Editing a nanobody against a Thioalkalivibrio peptide-binding protein

The target was a peptide ABC transporter substrate-binding protein from Thioalkalivibrio, possibly a single domain of it.

Target sequence: MIKESDWKRFSRLKETALDRYCERALADCRATMEQEDRSNHERFLDLYQQLNEANERLAFIFDRHARSKALDQFRCMRHDGLIEDAELEGFTTEFVEKTRPRGP

Starting nanobody, numbered sequentially along the chain: EVQLQASGGGLVQAGGSLRLSCAASGRTDGNYIMAWFRQAPGKEREFVTAISLRNRRTSYTDSVKGRFTISRDNAKNTVYLEMNSLKPEDTAVYYCATSSSVLLATANLEEVMDYWGQGTQVTVSS

In silico complex, binder last:
Amino acid sequence: MIKESDWKRFSRLKETALDRYCERALADCRATMEQEDRSNHERFLDLYQQLNEANERLAFIFDRHARSKALDQFRCMRHDGLIEDAELEGFTTEFVEKTRPRGP
Amino acid sequence: EVQLQASGGGLVQAGGSLRLSCAASGRTDGNYIMAWFRQAPGKEREFVTAISLRNRRTSYTDSVKGRFTISRDNAKNTVYLEMNSLKPEDTAVYYCATSSSVLLATANLEEVMDYWGQGTQVTVSS
């Protein structure tokens, strides 16, 4: 059972993490548009594929806002570098340990 | 689990070329990007280049742009690094790594890597 304080912190950070994810996805798109050695058609198709893949990962991490999803979603957000170490302060020790990304 | 085998290093004269390979084995269906990092003696490990395994996106650190090319052969689960116009400053152990993360524009790509190869030595003499 997720504690209410952890749920509220998670919910706020989830919004921030989603925006960070999208910012990075848009940065990847800009890099593709700048590849001058590819035709306009190639870059158009590359962006389409790129955004589809990014959106599938986005959905995997962020879809459904429910307490039952919180631990897995936060683990993925930490794994993808969307949560800063300082932002872990204020969560219970149990929540931080349960959401640790898989190690090497 | 995933094992990565980096190979192709060696000794080469400045201006020369080398081709590195990183072969992945095991459960590779969760790998979405592969990247090369390098570590020179006495220095921090640094990002060199990365490639998406699912689309055509690549990224390069500025010091290797135009000289290094990353490519992939998905049928062989292998990523290649063609290194041309090598400089003594390119001397390092080169590591390949893979991740289930999909975005290359991550602030610290090294920290999102799930699996690492052992590395292969590249030495560029004057």
């Amino acid at each position: 059972m997720i504690k209410e304080s952890d749920w509220k912190r998670f919910s706020r950070l989830k919004e921030t993490a989603l925006d960070r994810y999208c910012e990075r996805a848009l940065a990847d798109c800009r890099a593709t548009m700048e590849q001058e050695d590819r035709s306009n058609h190639e870059r158009f198709l590359d962006l389409y594929q790129q955004l589809n893949e990014a959106n599938e990962r986005l959905a995997f991490i962020f879809d459904r806002h429910a307490r039952s999803k919180a631990l897995d979603q936060f683990r993925c957000m930490r794994h993808d570098g969307l949560i800063e170490d300082a932002e872990l302060e204020g969560f219970t020790t149990e929540f931080v340990e349960k959401t640790r990304p898989r190690g090497p | 689990e995933v094992q990565l085998q980096a190979s192709g290093g060696g000794l080469v004269q400045a201006g020369g070329s080398l081709r590195l390979s990183c072969a992945a084995s095991g459960r590779t269906d969760g790998n979405y990007i592969m990247a090369w990092f390098r570590q020179a003696p006495g220095k921090e490990r640094e990002f060199v280049t990365a490639i998406s395994l699912r689309n055509r996106r690549t990224s390069y650190t500025d010091s290797v742009k135009g000289r290094f090319t990353i490519s992939r052969d998905n049928a062989k689960n292998t990523v290649y690094l063609e290194m041309n116009s090598l400089k003594p400053e390119d001397t390092a152990v080169y590591y390949c790594a893979t991740s289930s993360s999909v975005l290359l524009a991550t602030a610290n790509l090294e920290e999102v890597m799930d699996y690492w190869g052992q590395g292969t030595q590249v030495t560029v003499s004057s």

All structures and binding outcomes here were predicted by computer, and none was measured.

The first variant changed E to R at position 111, in the nanobody's CDR3, and was expected to hurt binding badly. The glutamate had no steady target contact, whereas the arginine formed a salt bridge with target D85. In CDR2, binder R54 gained a salt bridge to target E53, but R56 lost its salt bridge and packing with target D46, and binder R57 lost a hydrogen bond to the backbone of target D28. Those losses may have outweighed the gains. The starting design remained the baseline, the best design so far.

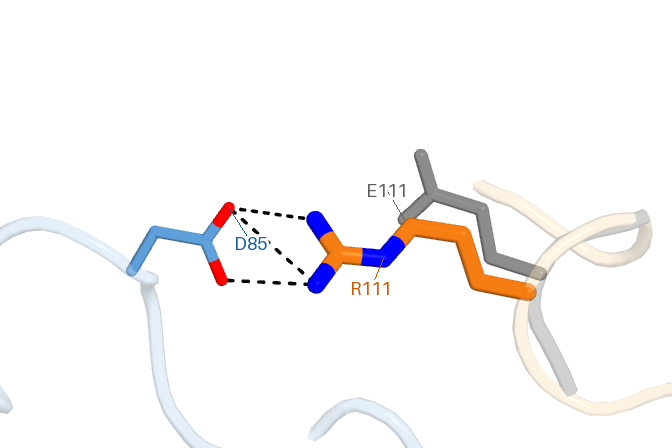
E to R at position 111 beside target D85, with the old side chain gray, the new one orange and target residues blue. Only one of the repeated predictions is pictured each time, with dashes for its possible hydrogen bonds; the text follows the consensus of the predictions, so the two can differ.

Changing R to Q at position 56, in CDR2, was also expected to hurt greatly. The arginine had packed against target R38 and D46, with a backbone hydrogen bond to the former and a salt bridge to the latter. With glutamine, the complex could not be modelled with confidence. The attraction to D46 was probably worth more than any repulsion from R38, and the arginine stayed.

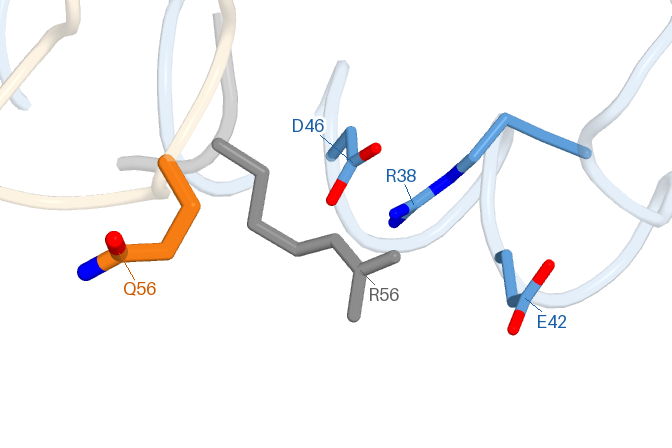
R to Q at position 56, with target R38, E42 and D46.

An edit of R to L at position 57, also in CDR2, was expected to help. The arginine had made a salt bridge with target D28 and a hydrogen bond to its backbone. Leucine simply packed against that residue, while binder V102 lost its packing on target E53. Exposed salt bridges often contribute little because water competes for both charges, so a compact nonpolar side chain may have suited this helix surface better. This variant became the baseline.

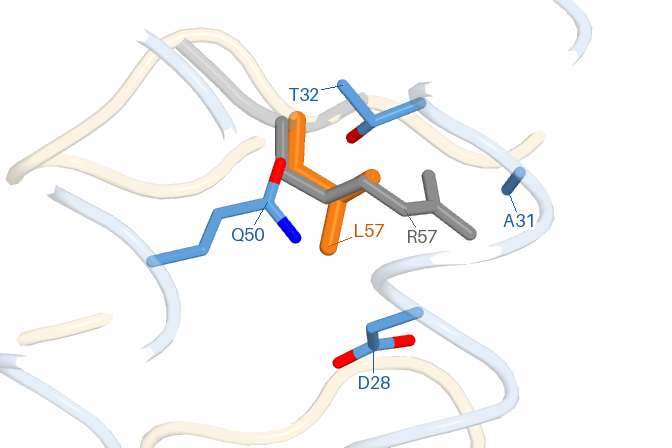
R to L at position 57, with target D28, A31, T32 and Q50.

In CDR3, A to P at position 107 was expected to help as well. Alanine had made no lasting contact, but the proline ring lay against target R24. An arginine offers a stretch of hydrocarbon to pack on, and proline also restricts the backbone, so either added contact or a stiffer loop could have been responsible. The edit was carried forward.

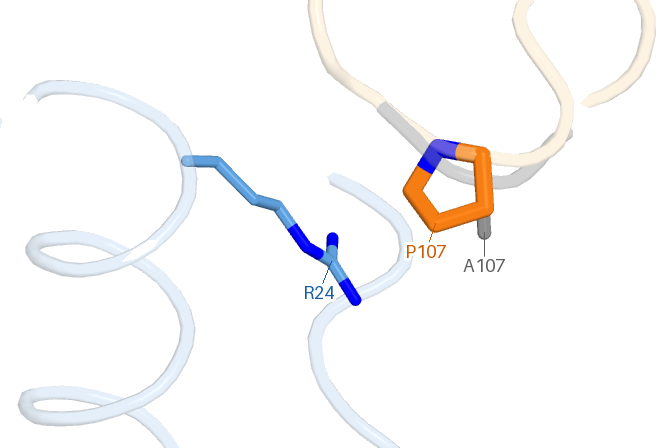
A to P at position 107, with target R24.

The next variant, D to Y at position 114, was expected to hurt severely. This CDR3 aspartate had packed on target H79 and hydrogen-bonded to it. Tyrosine bonded to the histidine's backbone instead and packed on both H79 and target P104. Binder L57 and S101 picked up contacts, but V102 came away from target R57 and V112 from target D80. The large ring may have displaced the loop while giving up a better polar pairing, and the baseline kept its aspartate.

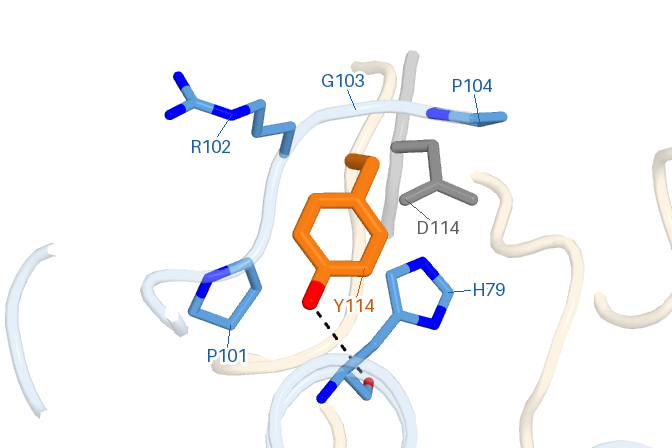
D to Y at position 114, with target H79, P101, R102, G103 and P104.

E to R at position 111 was then tried on the current baseline, where it was expected to make little difference. The previously unengaged position again formed a salt bridge to target D85, this time without losses elsewhere. The bridge had brought no net gain in either setting, and the earlier penalty apparently depended on the rest of the design. The edit was not kept.

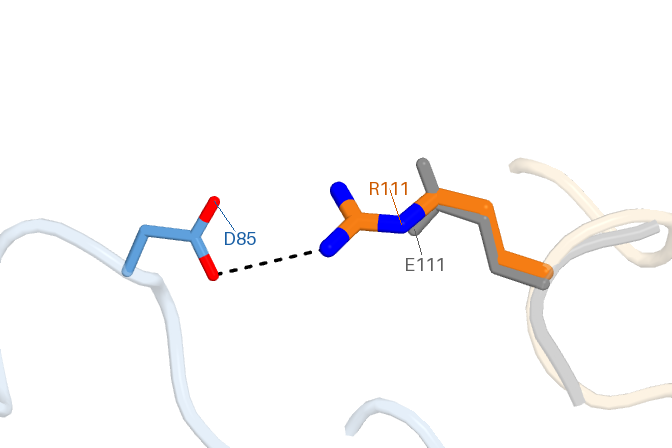
E to R at position 111, with target D85.

Two CDR3 edits came together, S to V at position 101 and V to I at position 102, and the pair was expected to help. Serine had only grazed target R57, H79 and D80, whereas valine packed on D80. The longer isoleucine kept the contact with target R57 and extended to E53. Elsewhere, binder R54 gained a salt bridge with E53, R56 a backbone hydrogen bond to target Q35, and L57 packing on target A31, although V112 left D80. Fuller nonpolar packing plausibly explained the gain, but neither edit could be credited alone. Both entered the baseline.

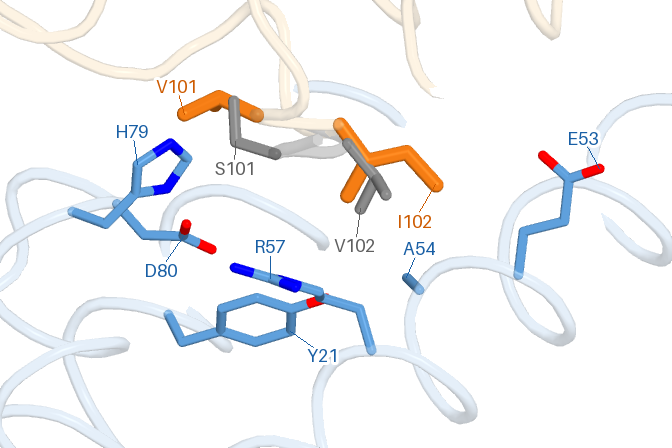
S to V at position 101 and V to I at position 102, with target Y21, E53, A54, R57, H79 and D80.

For L to P at position 104, in CDR3, the expectation was that it would hurt a great deal. The leucine had hydrogen-bonded to target D28 through its backbone, and the proline variant yielded no reliable model of the complex. Proline lacks the amide hydrogen needed to donate such a bond and may also have bent the loop. Leucine was retained.

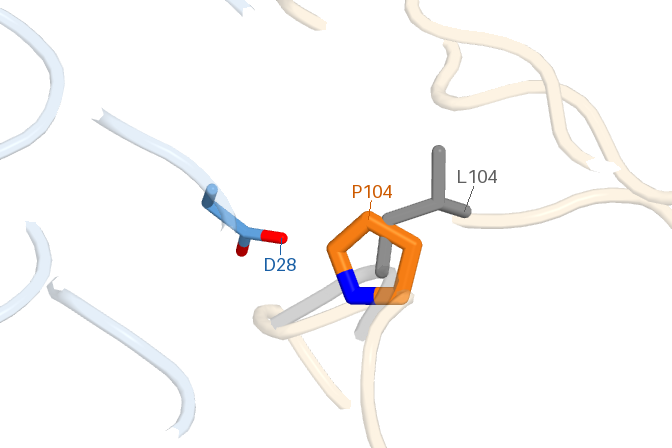
L to P at position 104, with target D28.

A variant combining R to N at position 54 with R to Y at position 56 was expected to hurt. In these CDR2 sites, asparagine replaced the packing and salt bridge at target E53 with a hydrogen bond. Tyrosine still packed on target D46 but gave up the salt bridge and the contacts with target Q35 and R38. Binder L57 also lost touch with target T32, and S100 with target H79. Removing positive charges that faced acidic residues was a likely cause, though the share of each edit was unknown. Neither was adopted.

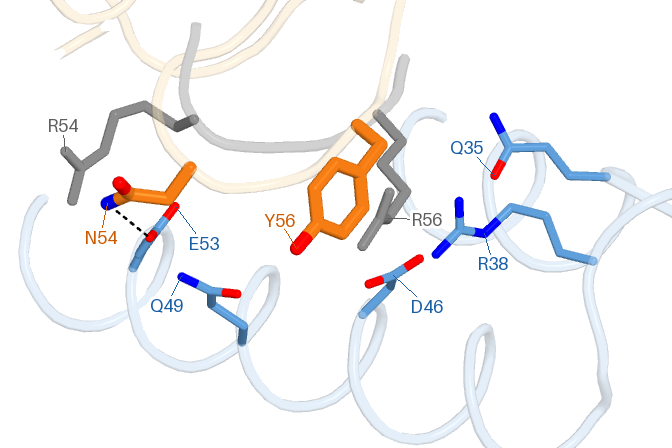
R to N at position 54 and R to Y at position 56, with target Q35, R38, D46, Q49 and E53.

Replacing A with S at position 105, in CDR3, was expected neither to help nor to hurt. Serine preserved the alanine's packing on target R24 and its backbone hydrogen bond to target D28, and added a side-chain bond to D28. Binder R56 lost its packing on target D46. The new bond may only have repaid the cost of taking a hydroxyl out of water, and the baseline was unchanged.

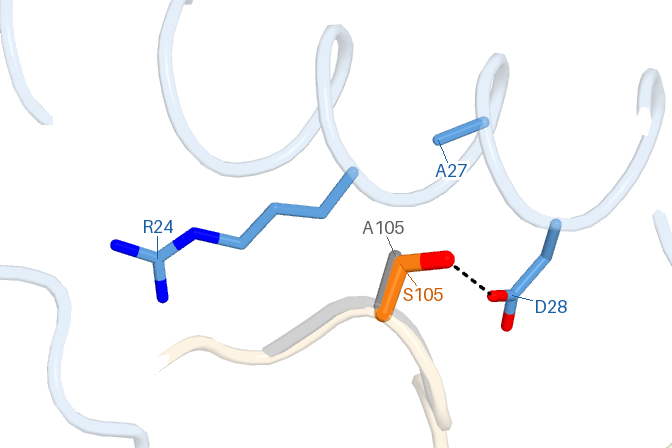
A to S at position 105, with target R24, A27 and D28.

At position 106 of the same loop, T to N was expected to hurt. Threonine had only brushed target R24 and D80, while asparagine hydrogen-bonded to the backbone of D80. The contacts did not explain the decline, though the branched threonine might have been supporting the loop's shape. It stayed in place.

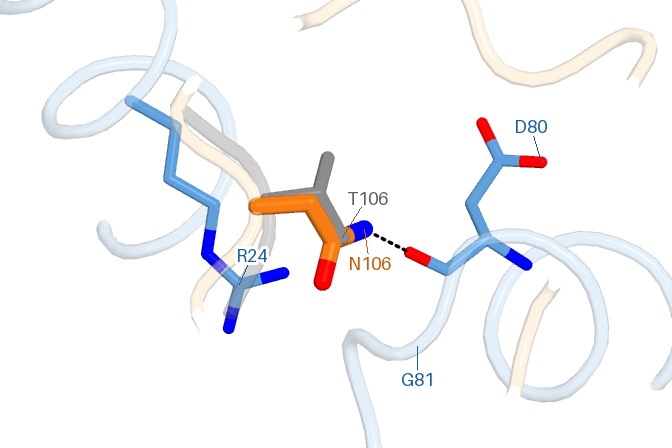
T to N at position 106, with target R24, D80 and G81.

With I to M at position 102, predicted binding was about the same. Methionine packed on target E53 and R57, as isoleucine had, and also reached target A54. The site seemed to accept either nonpolar shape, with no reward for extra reach, so isoleucine remained.

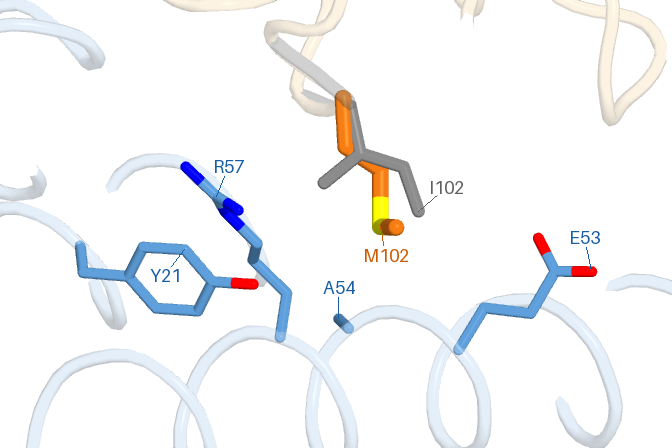
I to M at position 102, with target Y21, E53, A54 and R57.

The edit of A to D at position 105 was expected to hurt. The backbone hydrogen bond to target D28 survived, but packing shifted from target R24 to A27. Since neutral serine had been tolerated, a negative charge so near D28 was a plausible cause, along with the lost R24 contact. The variant was set aside.

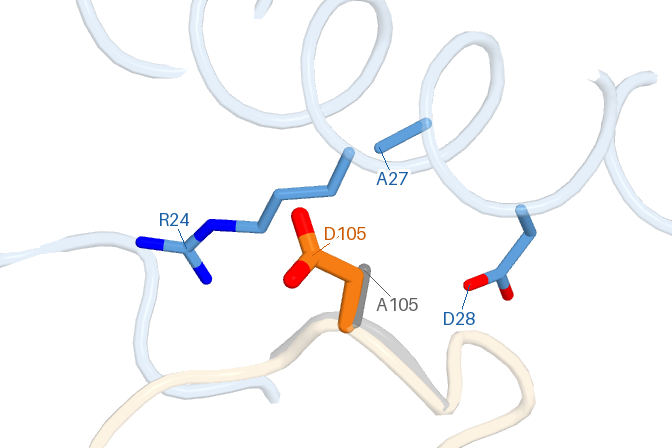
A to D at position 105, with target R24, A27 and D28.

No real change was expected from Y to W at position 115, at the end of CDR3. Neither aromatic residue made steady contact with the target, so the larger ring presumably had nothing to add. The baseline kept its tyrosine.

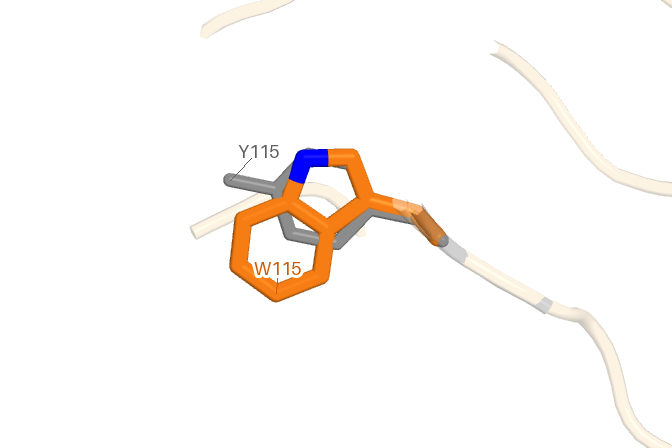
Y to W at position 115, with no target residue near enough to be drawn.

Pairing R to K at position 54 with I to V at position 102 was expected to leave binding roughly level. Lysine still packed on target E53 and made a backbone hydrogen bond to target Q49, but formed no salt bridge. Valine held target R57 and fell short of E53. Around them, binder N55 engaged Q49 and E53, R56 lost its bond to target Q35 while gaining a salt bridge with target E42, and L57 slipped off target A31 and T32. CDR2 appeared to have found a comparable arrangement, and neither edit was kept.

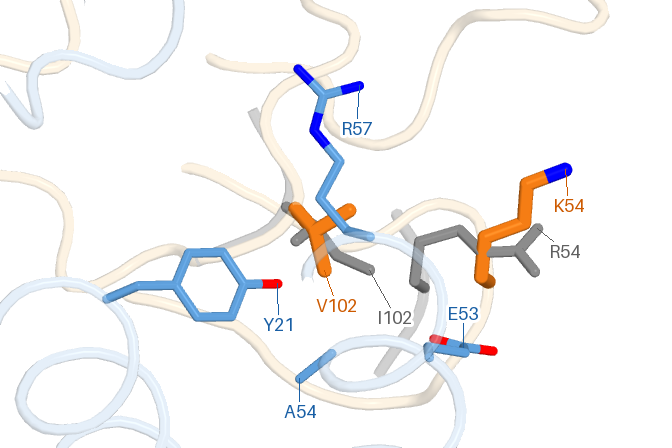
R to K at position 54 and I to V at position 102, with target Y21, E53, A54 and R57.

Together, N to K at position 55 in CDR2 and P to I at position 107 in CDR3 were expected to hurt. Lysine packed on target Q50, which asparagine had scarcely reached, and isoleucine took over the proline's packing on target R24. However, binder R54 and I102 both lost their packing on target E53, and R56 lost its packing on D46. Crowding by lysine or a looser loop without proline could have been responsible, but the pair did not distinguish them. The baseline stood.

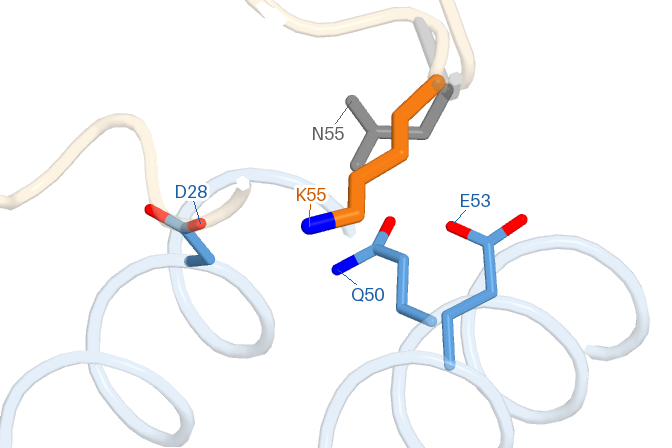
N to K at position 55, with target D28, Q50 and E53.

Lengthening V to I at position 101 was expected to have little effect. Both branched side chains packed on target D80, which suggested that valine already covered the useful surface. Valine was retained.

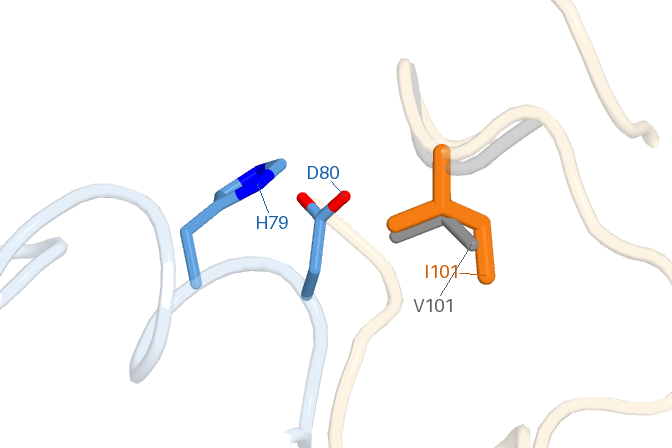
V to I at position 101, with target H79 and D80.

Changing T to K at position 106 was expected to hurt markedly. Where threonine had made only glancing contact, lysine packed on target G81 and brought its positive charge close to target R24. Binder N55 gained contacts while R56 and L57 lost some, but similar shifts had been harmless in the variant edited at positions 54 and 102. Repulsion from R24 therefore seemed a likelier cause, perhaps on top of a cost of losing threonine that asparagine had also paid. The edit was discarded.

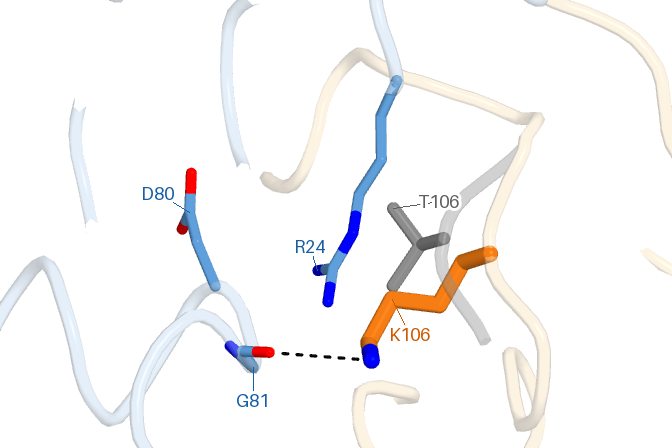
T to K at position 106, with target R24, D80 and G81.

The best design overall carried R to L at position 57, S to V at position 101, V to I at position 102 and A to P at position 107. Its interface was modelled with confidence, and it was expected to bind far better than the starting nanobody.

Final sequence: EVQLQASGGGLVQAGGSLRLSCAASGRTDGNYIMAWFRQAPGKEREFVTAISLRNRLTSYTDSVKGRFTISRDNAKNTVYLEMNSLKPEDTAVYYCATSSVILLATPNLEEVMDYWGQGTQVTVSS

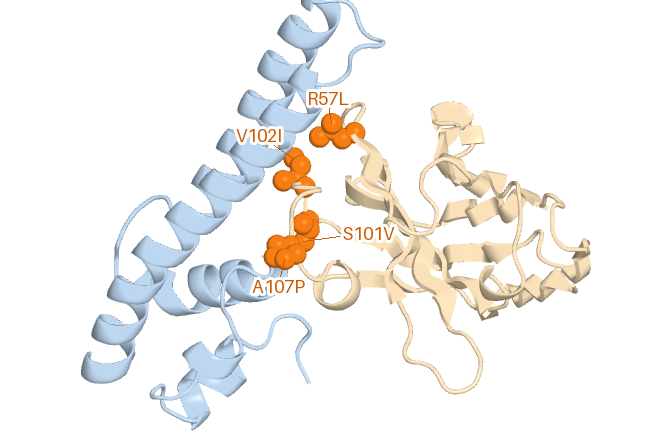
The whole final complex, with the target pale blue, the binder pale orange and the side chains that differ from the start as orange spheres.

For this target, the predictions favored nonpolar packing along the helices, even against charged residues. Binder L57 covered target D28, A31 and T32, L103 lay on target Y21, R24 and A25, and P107 rested on R24. A branched nonpolar residue suited position 101 against target D80, and a medium-sized nonpolar one suited position 102 against target R57 and E53.

The predictions also favored keeping the polar anchors: arginine at position 56 facing target D46, aspartate at 114 beside target H79, and backbones at 104 and 105 able to bond to target D28. Binder S100 supplied a further hydrogen bond to H79. Position 54 appeared to suit a positive residue near target E53, position 105 a small neutral one, and position 106 its threonine. The edits to avoid were removal of the arginine at 56, proline at 104, aspartate at 105, lysine or asparagine at 106, and tyrosine at 114. An added salt bridge or hydrogen bond was not, by itself, a sign of better predicted binding.